Q: The target is a bacterial nucleotidyltransferase domain-containing protein: MIDLDEKHFEQIRSILEAIVPGARVLAFGSRVSGKAGKYSDLDLAVDAGRKLSLSELGRLKEAFSESDLPFLVDVIDWNDTEDYFRRIIAAKAVEIRSPTGLKHVSSSG
The starting binder is a nanobody: QVQLQESGGGLVQAGGSLRLSCAASGTLEGVIFMGWYRQAPGKEREFVAAIFFDGGTNYADSVKGRFTISRDNAKNTVYLQMNSLKPEDTAVYYCAVLLVDEETGRLVFYWGQGTQVTVSS

Co-folded model of the target and the binder:
Amino acid sequence: MIDLDEKHFEQIRSILEAIVPGARVLAFGSRVSGKAGKYSDLDLAVDAGRKLSLSELGRLKEAFSESDLPFLVDVIDWNDTEDYFRRIIAAKAVEIRSPTGLKHVSSSG
Amino acid sequence: QVQLQESGGGLVQAGGSLRLSCAASGTLEGVIFMGWYRQAPGKEREFVAAIFFDGGTNYADSVKGRFTISRDNAKNTVYLQMNSLKPEDTAVYYCAVLLVDEETGRLVFYWGQGTQVTVSS
């Protein structure tokens, strides 16, 4: 379970779906560990199954650096992250959204 | 402030086509993307298609190859051409705009009221 207001979650999901459709997105850090305050950052790892393009990263940075959210959203590229850190993320991360949460299902048609 | 007006929804048989339009009015500086989302009864709102300021486009996998998003900058209007419609495309379709308000520097998401698309089998 992620410690995040539903209204803010919906906005974040809508942005992620538009910029990186089909990507798996994992929340980690304080908002999944139970240590979050109202203004704690939201840490996201985006897994598109490949490295994100410069355009995709730029769109994500632009969209989240100027948000009207009461907290910062920090986005990293799962597939451009060192293996040790991926293991740390994976141990406690919560998948917040992929379209349907089902990359396997949608691709199998 | 931005106001969005969708049109073009309706009832269509499976295999048919519809073209949705979204006319945007108001202050449209700082647009990151304009796009379409949809919500079927009992489901969460889901992404359909987006067109970015630089002309790039993204689509949900479920609509790729069947739907095409386009924009008429002179009219500040975005279109969604929906071909080969299926019953699972039945939903309320919402136009959305994400922009950075250049005076405040804040990101703002605007949503239309929605237009019903019903695809009969």
Where do they meet?

A: Mainly on two helical stretches of the target, E10 to I19 and R59 to E66, and the loops just beyond them. The nanobody uses all three CDRs and part of its framework. Numbering runs sequentially along each chain, not by an antibody scheme. All structures and outcomes here are computed, and none is measured.

Q: Take the starting nanobody as the baseline, to be replaced by any mutant that beats it. Is F33Y expected to increase its affinity for the target?

A: No; a large decrease is expected. F33, in CDR1, rests against target A18, and with tyrosine no reliable complex is predicted. The added hydroxyl may lack room or a polar partner beside that small methyl group.

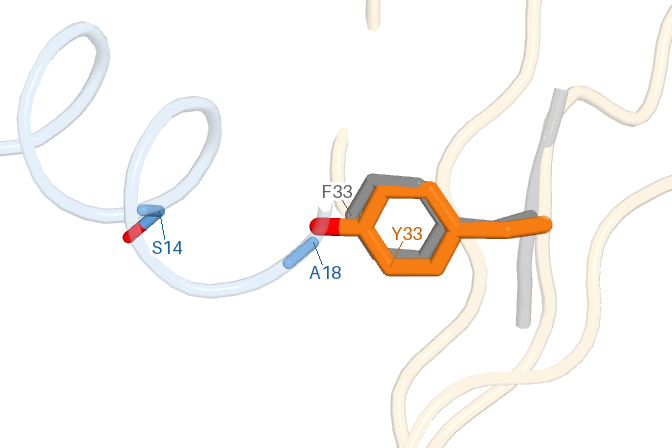
F33Y near target S14 and A18, with the old side chain gray, the new one orange and target residues blue. Only one of the repeated predictions is pictured each time, with dashes for its possible hydrogen bonds; the text follows the consensus of the predictions, so the two can differ.

Q: Predict the outcome of V100L on complex formation.

A: Complex formation is predicted to be disfavoured. V100, in CDR3, lies against target E66, and the mutant has no dependable placement. Perhaps the longer leucine fits this spot poorly.

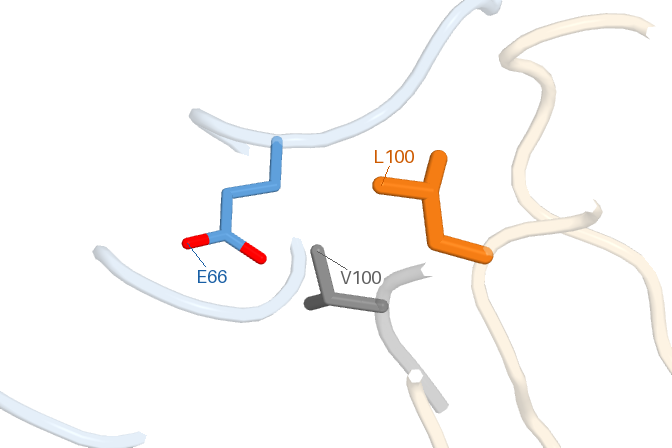
V100L beside target E66.

Q: Is N58H likely to be harmful to binding?

A: Yes, likely very harmful. N58, in CDR2, hydrogen-bonds to the backbone of target A18 and I19 and touches P21. The histidine mutant finds no convincing pose, suggesting that a ring cannot reproduce the small amide's geometry.

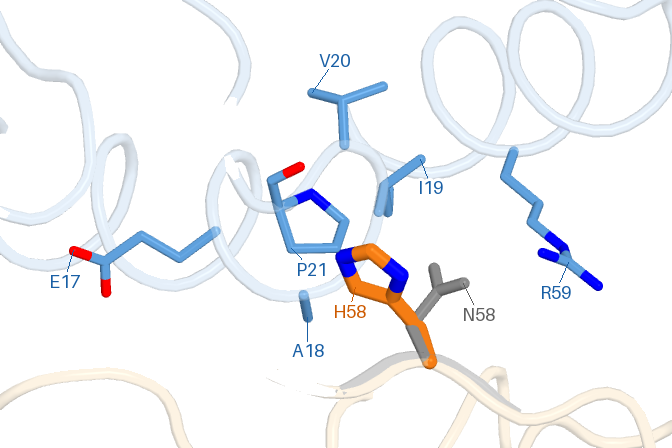
N58H laid onto the baseline pose, near target A18, I19 and P21.

Q: Describe the predicted binding consequence of R106D or two.

A: Steep decline. R106, in CDR3, only grazes target E66 and D68, yet the mutant's placement becomes uncertain. Both neighbours are acidic, so turning a positive charge negative plausibly introduces repulsion.

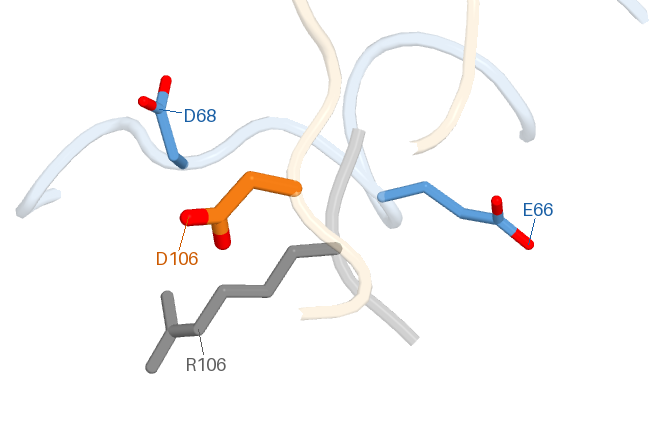
R106D near target E66 and D68.

Q: Is I32Y expected to increase affinity?

A: Yes, a large increase is expected. In CDR1, I32 touches target E62 and A63. Tyrosine keeps both, reaches R59, and hydrogen-bonds to E62 and the R59 backbone. CDR3 gains contacts with target D68, while a few others lapse, including binder F47's hydrogen bond to target E17. Tyrosine may fit this helix better than isoleucine, which branches close to the backbone. I32Y joins the baseline.

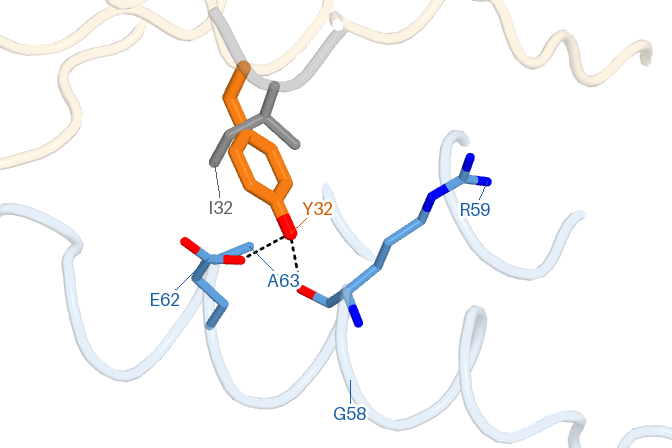
I32Y beside target R59, E62 and A63.

Q: What does L98Y do to complex formation?

A: Complex formation is predicted to be favoured. L98, in CDR3, touches only target I15. Tyrosine also reaches A63 and hydrogen-bonds to its backbone, although binder L107 loses its own A63 contact. The ring probably helps by spanning both target helices. L98Y is carried forward.

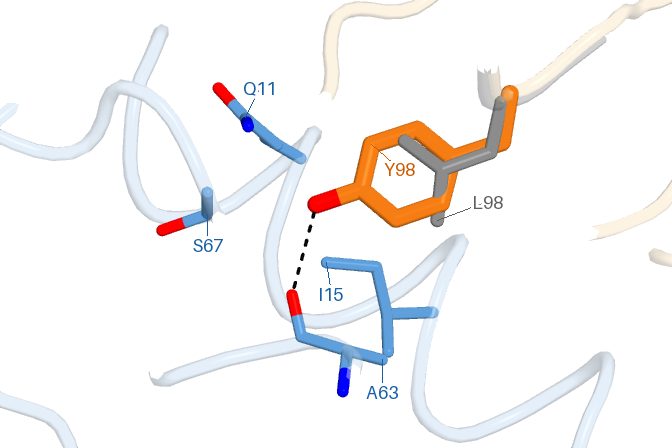
L98Y with target I15 and A63.

Q: Is N58L likely to be harmful?

A: Yes, likely severely so, and no trustworthy pose emerges. Leucine is close to asparagine in size but cannot hydrogen-bond to the backbone of target A18 and I19. Together with histidine, this suggests the position needs both the amide's shape and its polarity.

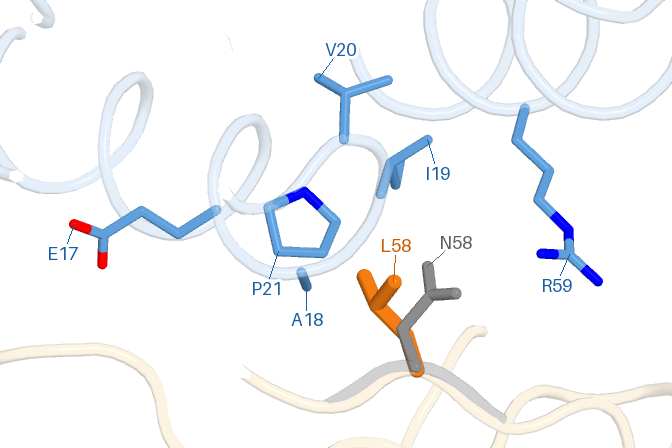
N58L superimposed on the baseline pose, near target A18, I19 and P21.

Q: What is predicted for Y32F/Y98M/G105L?

A: Decline. F32 and M98 still touch the target residues the tyrosines did, but lose their hydrogen bonds to E62 and to the backbone of R59 and A63. In CDR3, L105 brushes target E66 as lightly as glycine did. With three simultaneous mutations, none can be singled out.

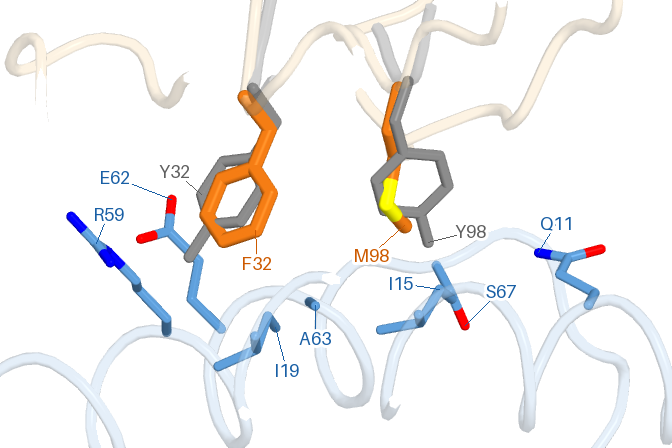
Y32F and Y98M among target I15, R59, E62 and A63.

Q: Is F33Y/G56P/Y98W expected to increase affinity?

A: No; a large decrease is expected, with no reliable complex. F33Y was already damaging alone and could be enough. Proline constrains CDR2 where G56 skims target R59, and tryptophan adds bulk by target I15 and A63, but their separate effects are unknown.

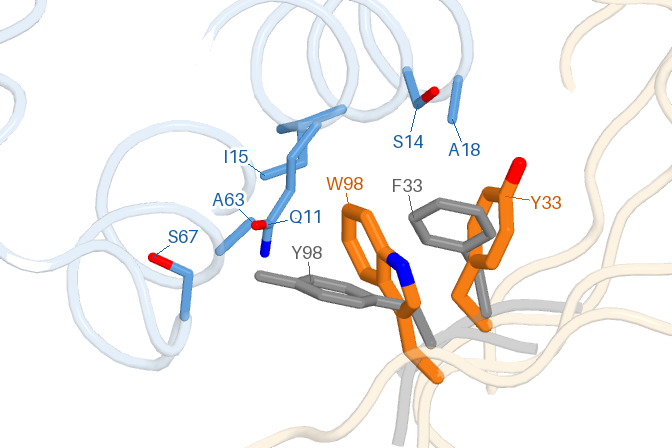
Y98W and F33Y near target I15, A18 and A63.

Q: Predict the outcome of Y32L on complex formation.

A: It is predicted to leave complex formation about unaffected, so Y32 stays. Leucine keeps contact with target E62 and A63 without tyrosine's hydrogen bonds, which therefore seem dispensable. Binder A50 and L107 gain contacts with target A18 and A63 respectively. Isoleucine touched the same residues as leucine, so those contacts don't explain their difference; branching may matter.

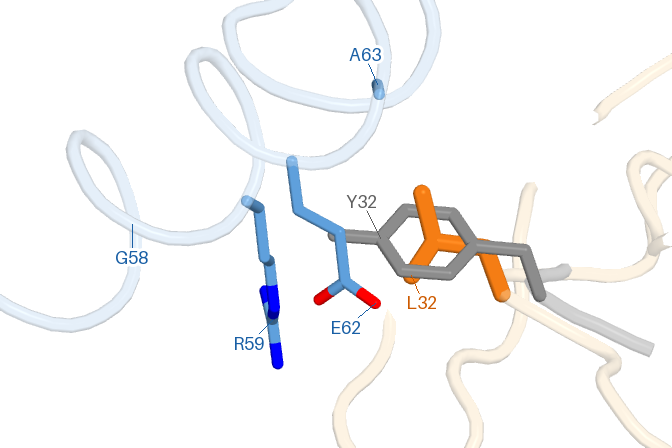
Y32L beside target R59, E62 and A63.

Q: Is Y32I/Y98L/F109M likely to be harmful?

A: Yes, likely very harmful. It reverses both earlier gains, and in CDR3 methionine touches only target S14, where F109 covered Q11, S14 and I15. The pose shifts, and backbone hydrogen bonds to target R13 and E66 disappear. The reversions probably contribute, leaving F109M's share unclear.

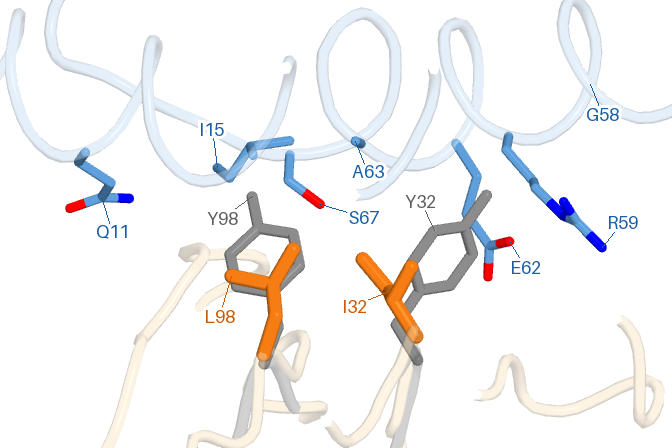
Y32I and Y98L among target I15, R59, E62 and A63.

Q: Sum up the predicted binding consequence of F33Y/G105L/L107G.

A: Sharp decline, without a credible pose. L107, in CDR3, leans on target E66 and pairs backbone to backbone with E66 and D68. Glycine could loosen that segment, but F33Y is present again, so little can be concluded about L107G or G105L.

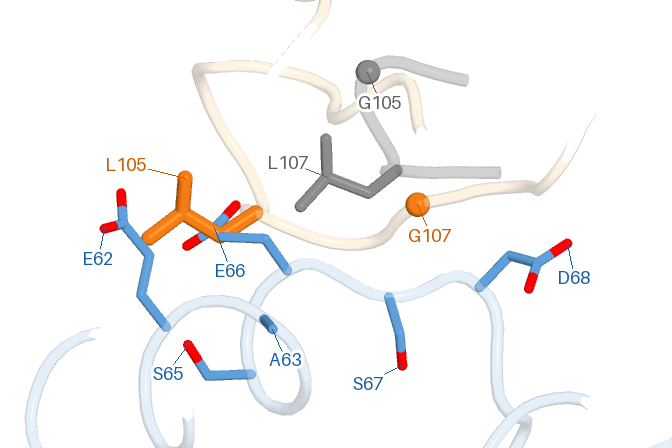
L107G and G105L laid onto the baseline pose, near target E66, S67 and D68.

Q: Is Y32F/E102S/L107Y expected to increase affinity?

A: Yes, an increase is expected. Y107 keeps the backbone pairing, extends over target E62 and A63, and hydrogen-bonds to E62. F32 gives up its hydrogen bonds but reaches target I19. Position 102, in CDR3, has no lasting target contact before or after. The wider coverage is a plausible cause, though no mutation is isolated. All three enter the baseline.

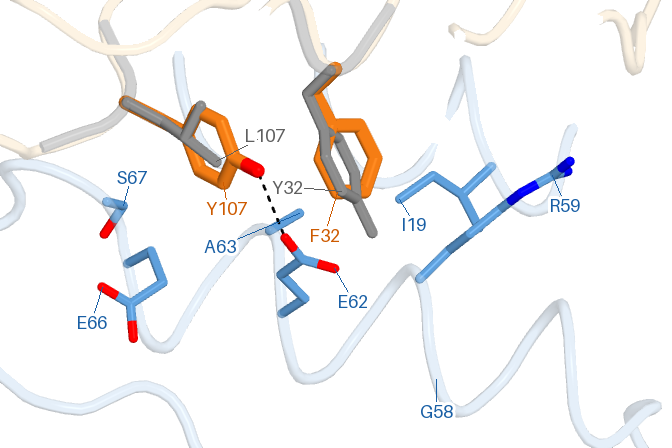
L107Y and Y32F with target I19, R59, E62, A63 and E66.

Q: How does F53S affect complex formation?

A: Complex formation is predicted to be essentially unaffected. Neither side chain at this CDR2 position makes sustained contact with the target, which probably explains the tolerance. The baseline keeps F53.

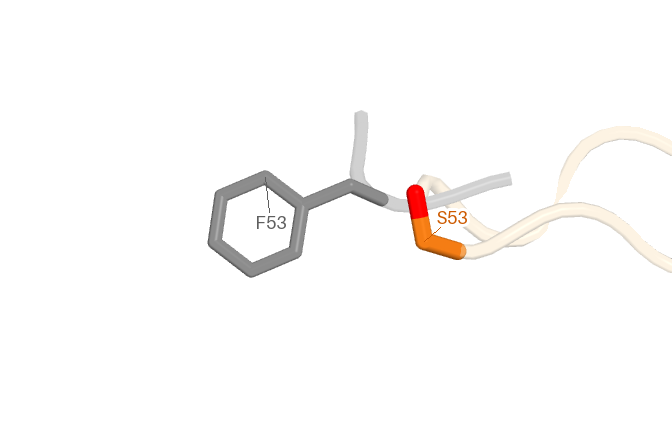
F53S, with no target residue close enough to be drawn.

Q: Is F32H likely to be harmful?

A: No, likely neutral. Histidine loses contact with target I19, keeps R59, E62 and A63, and hydrogen-bonds to the R59 backbone. The position appears to accept both polar and nonpolar rings. F32 remains.

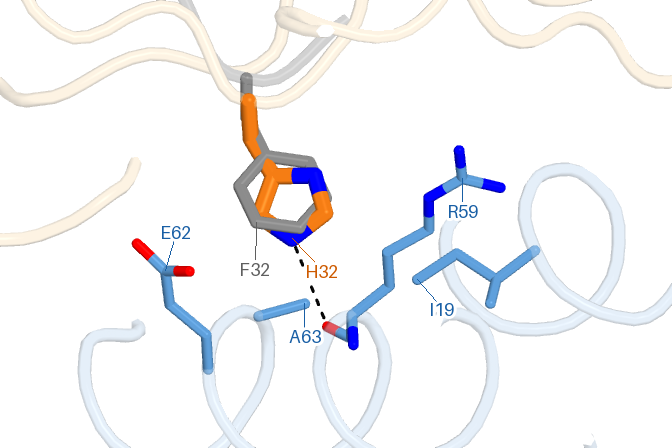
F32H near target I19, R59, E62 and A63.

Q: Give a verdict on the predicted consequence of Y98V.

A: Decline. Valine touches target I15 but falls short of A63, and binder F32 slips off target I19. New hydrogen bonds from binder R106 to the backbone of target E66 and S67 apparently do not compensate. Like leucine, valine seems too small to bridge the helices.

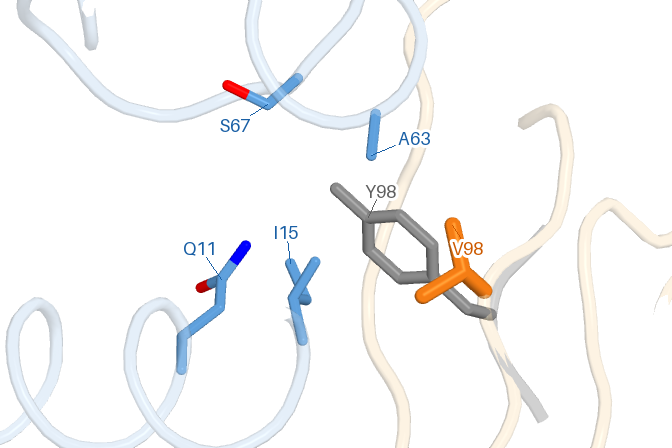
Y98V with target I15 and A63.

Q: Is F52Q/Y107F/F109L expected to increase affinity?

A: No; a large decrease is expected. In CDR2, Q52 keeps target R59 but loses I19. F107 lacks the hydrogen bond to target E62, and L109 retains Q11 while losing S14 and I15. Binder F32 and R45 also lose their links to target I19 and R13 respectively. Thinner hydrophobic coverage may be responsible, but the blame cannot be divided.

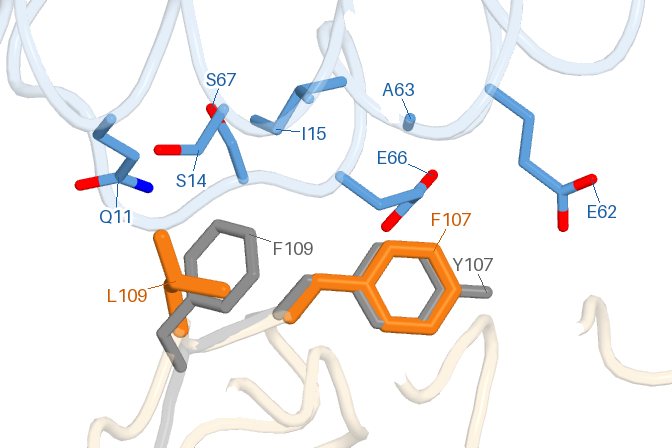
Y107F and F109L near target Q11, S14, I15, E62 and E66.

Q: Predict the outcome of A50L/Y98R/Y107T on complex formation.

A: Complex formation is predicted to be strongly disfavoured, and the binder has no settled placement. Leucine adds bulk in CDR2 where A50 just reaches target A18, arginine brings charge to nonpolar I15 and A63, and threonine removes the ring over E62 and E66. Any of these could contribute.

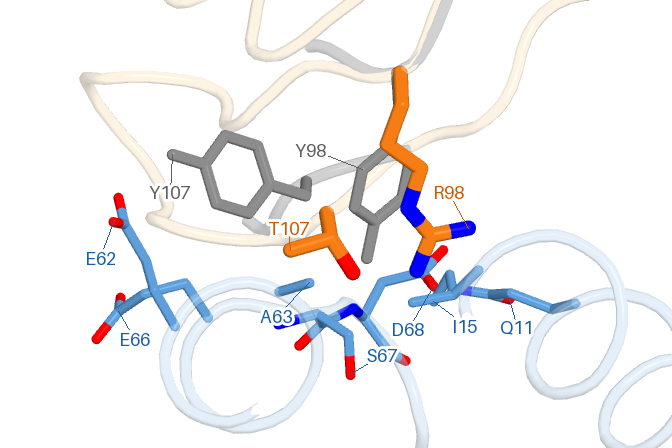
Y107T and Y98R superimposed on the baseline pose, near target I15, E62, A63 and E66.

Q: Is Y98F likely to be harmful?

A: No, likely neutral, and the baseline keeps Y98. Phenylalanine still spans target I15 and A63 without the hydrogen bond, while binder R106 gains contact with target E66. Set against leucine and valine, this suggests the ring matters more than the hydroxyl.

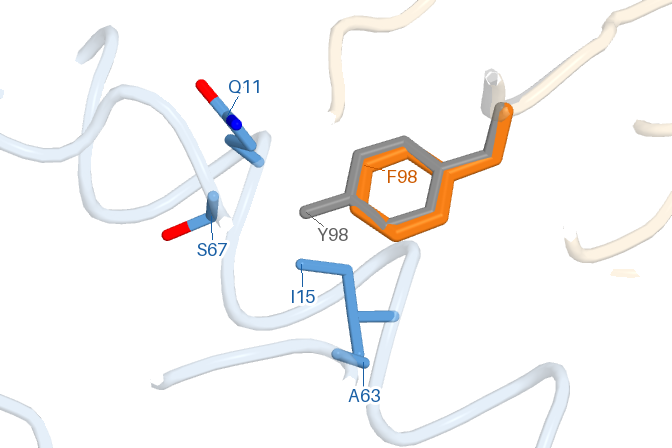
Y98F with target I15 and A63.

Q: Which design comes out best overall?

A: The one carrying I32F/L98Y/E102S/L107Y, predicted to bind far better than the start, with a confidently modelled interface. Its sequence is: QVQLQESGGGLVQAGGSLRLSCAASGTLEGVFFMGWYRQAPGKEREFVAAIFFDGGTNYADSVKGRFTISRDNAKNTVYLQMNSLKPEDTAVYYCAVYLVDSETGRYVFYWGQGTQVTVSS

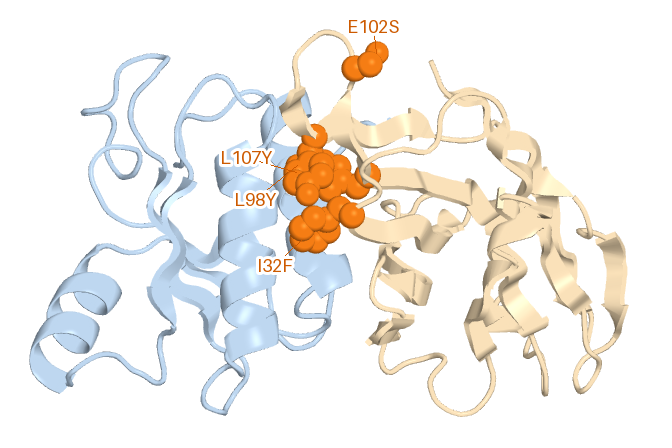
The final complex, with the target pale blue, the binder pale orange and side chains that differ from the start as orange spheres.

Q: What does this target want from a binder?

A: The predictions favour broad side chains around target A63. Binder position 98 does best with tyrosine or phenylalanine, bridging target I15 and A63. Position 32 does about equally well with tyrosine or leucine in one background, and phenylalanine or histidine in another, while isoleucine fares poorly. Tyrosine at 107 covers target E62, A63 and E66 and keeps the backbone pairing with E66 and D68, though its benefit appears only in combination.

They also favour keeping binder F33 against target A18, N58 on the backbone of A18 and I19, and R106 by the acidic E66 and D68. Binder F52 and F109 cover target I19 and I15 and look worth keeping, on evidence from combined mutants only. Binder Y37, R45 and F47 along the first helix, and D54's salt bridge to target R59, complete the modelled interface but are never varied.

The changes to avoid, by these predictions, are tyrosine at 33, histidine or leucine at 58, aspartate at 106, smaller aliphatic residues at 98 and, on evidence from the starting design alone, leucine at 100.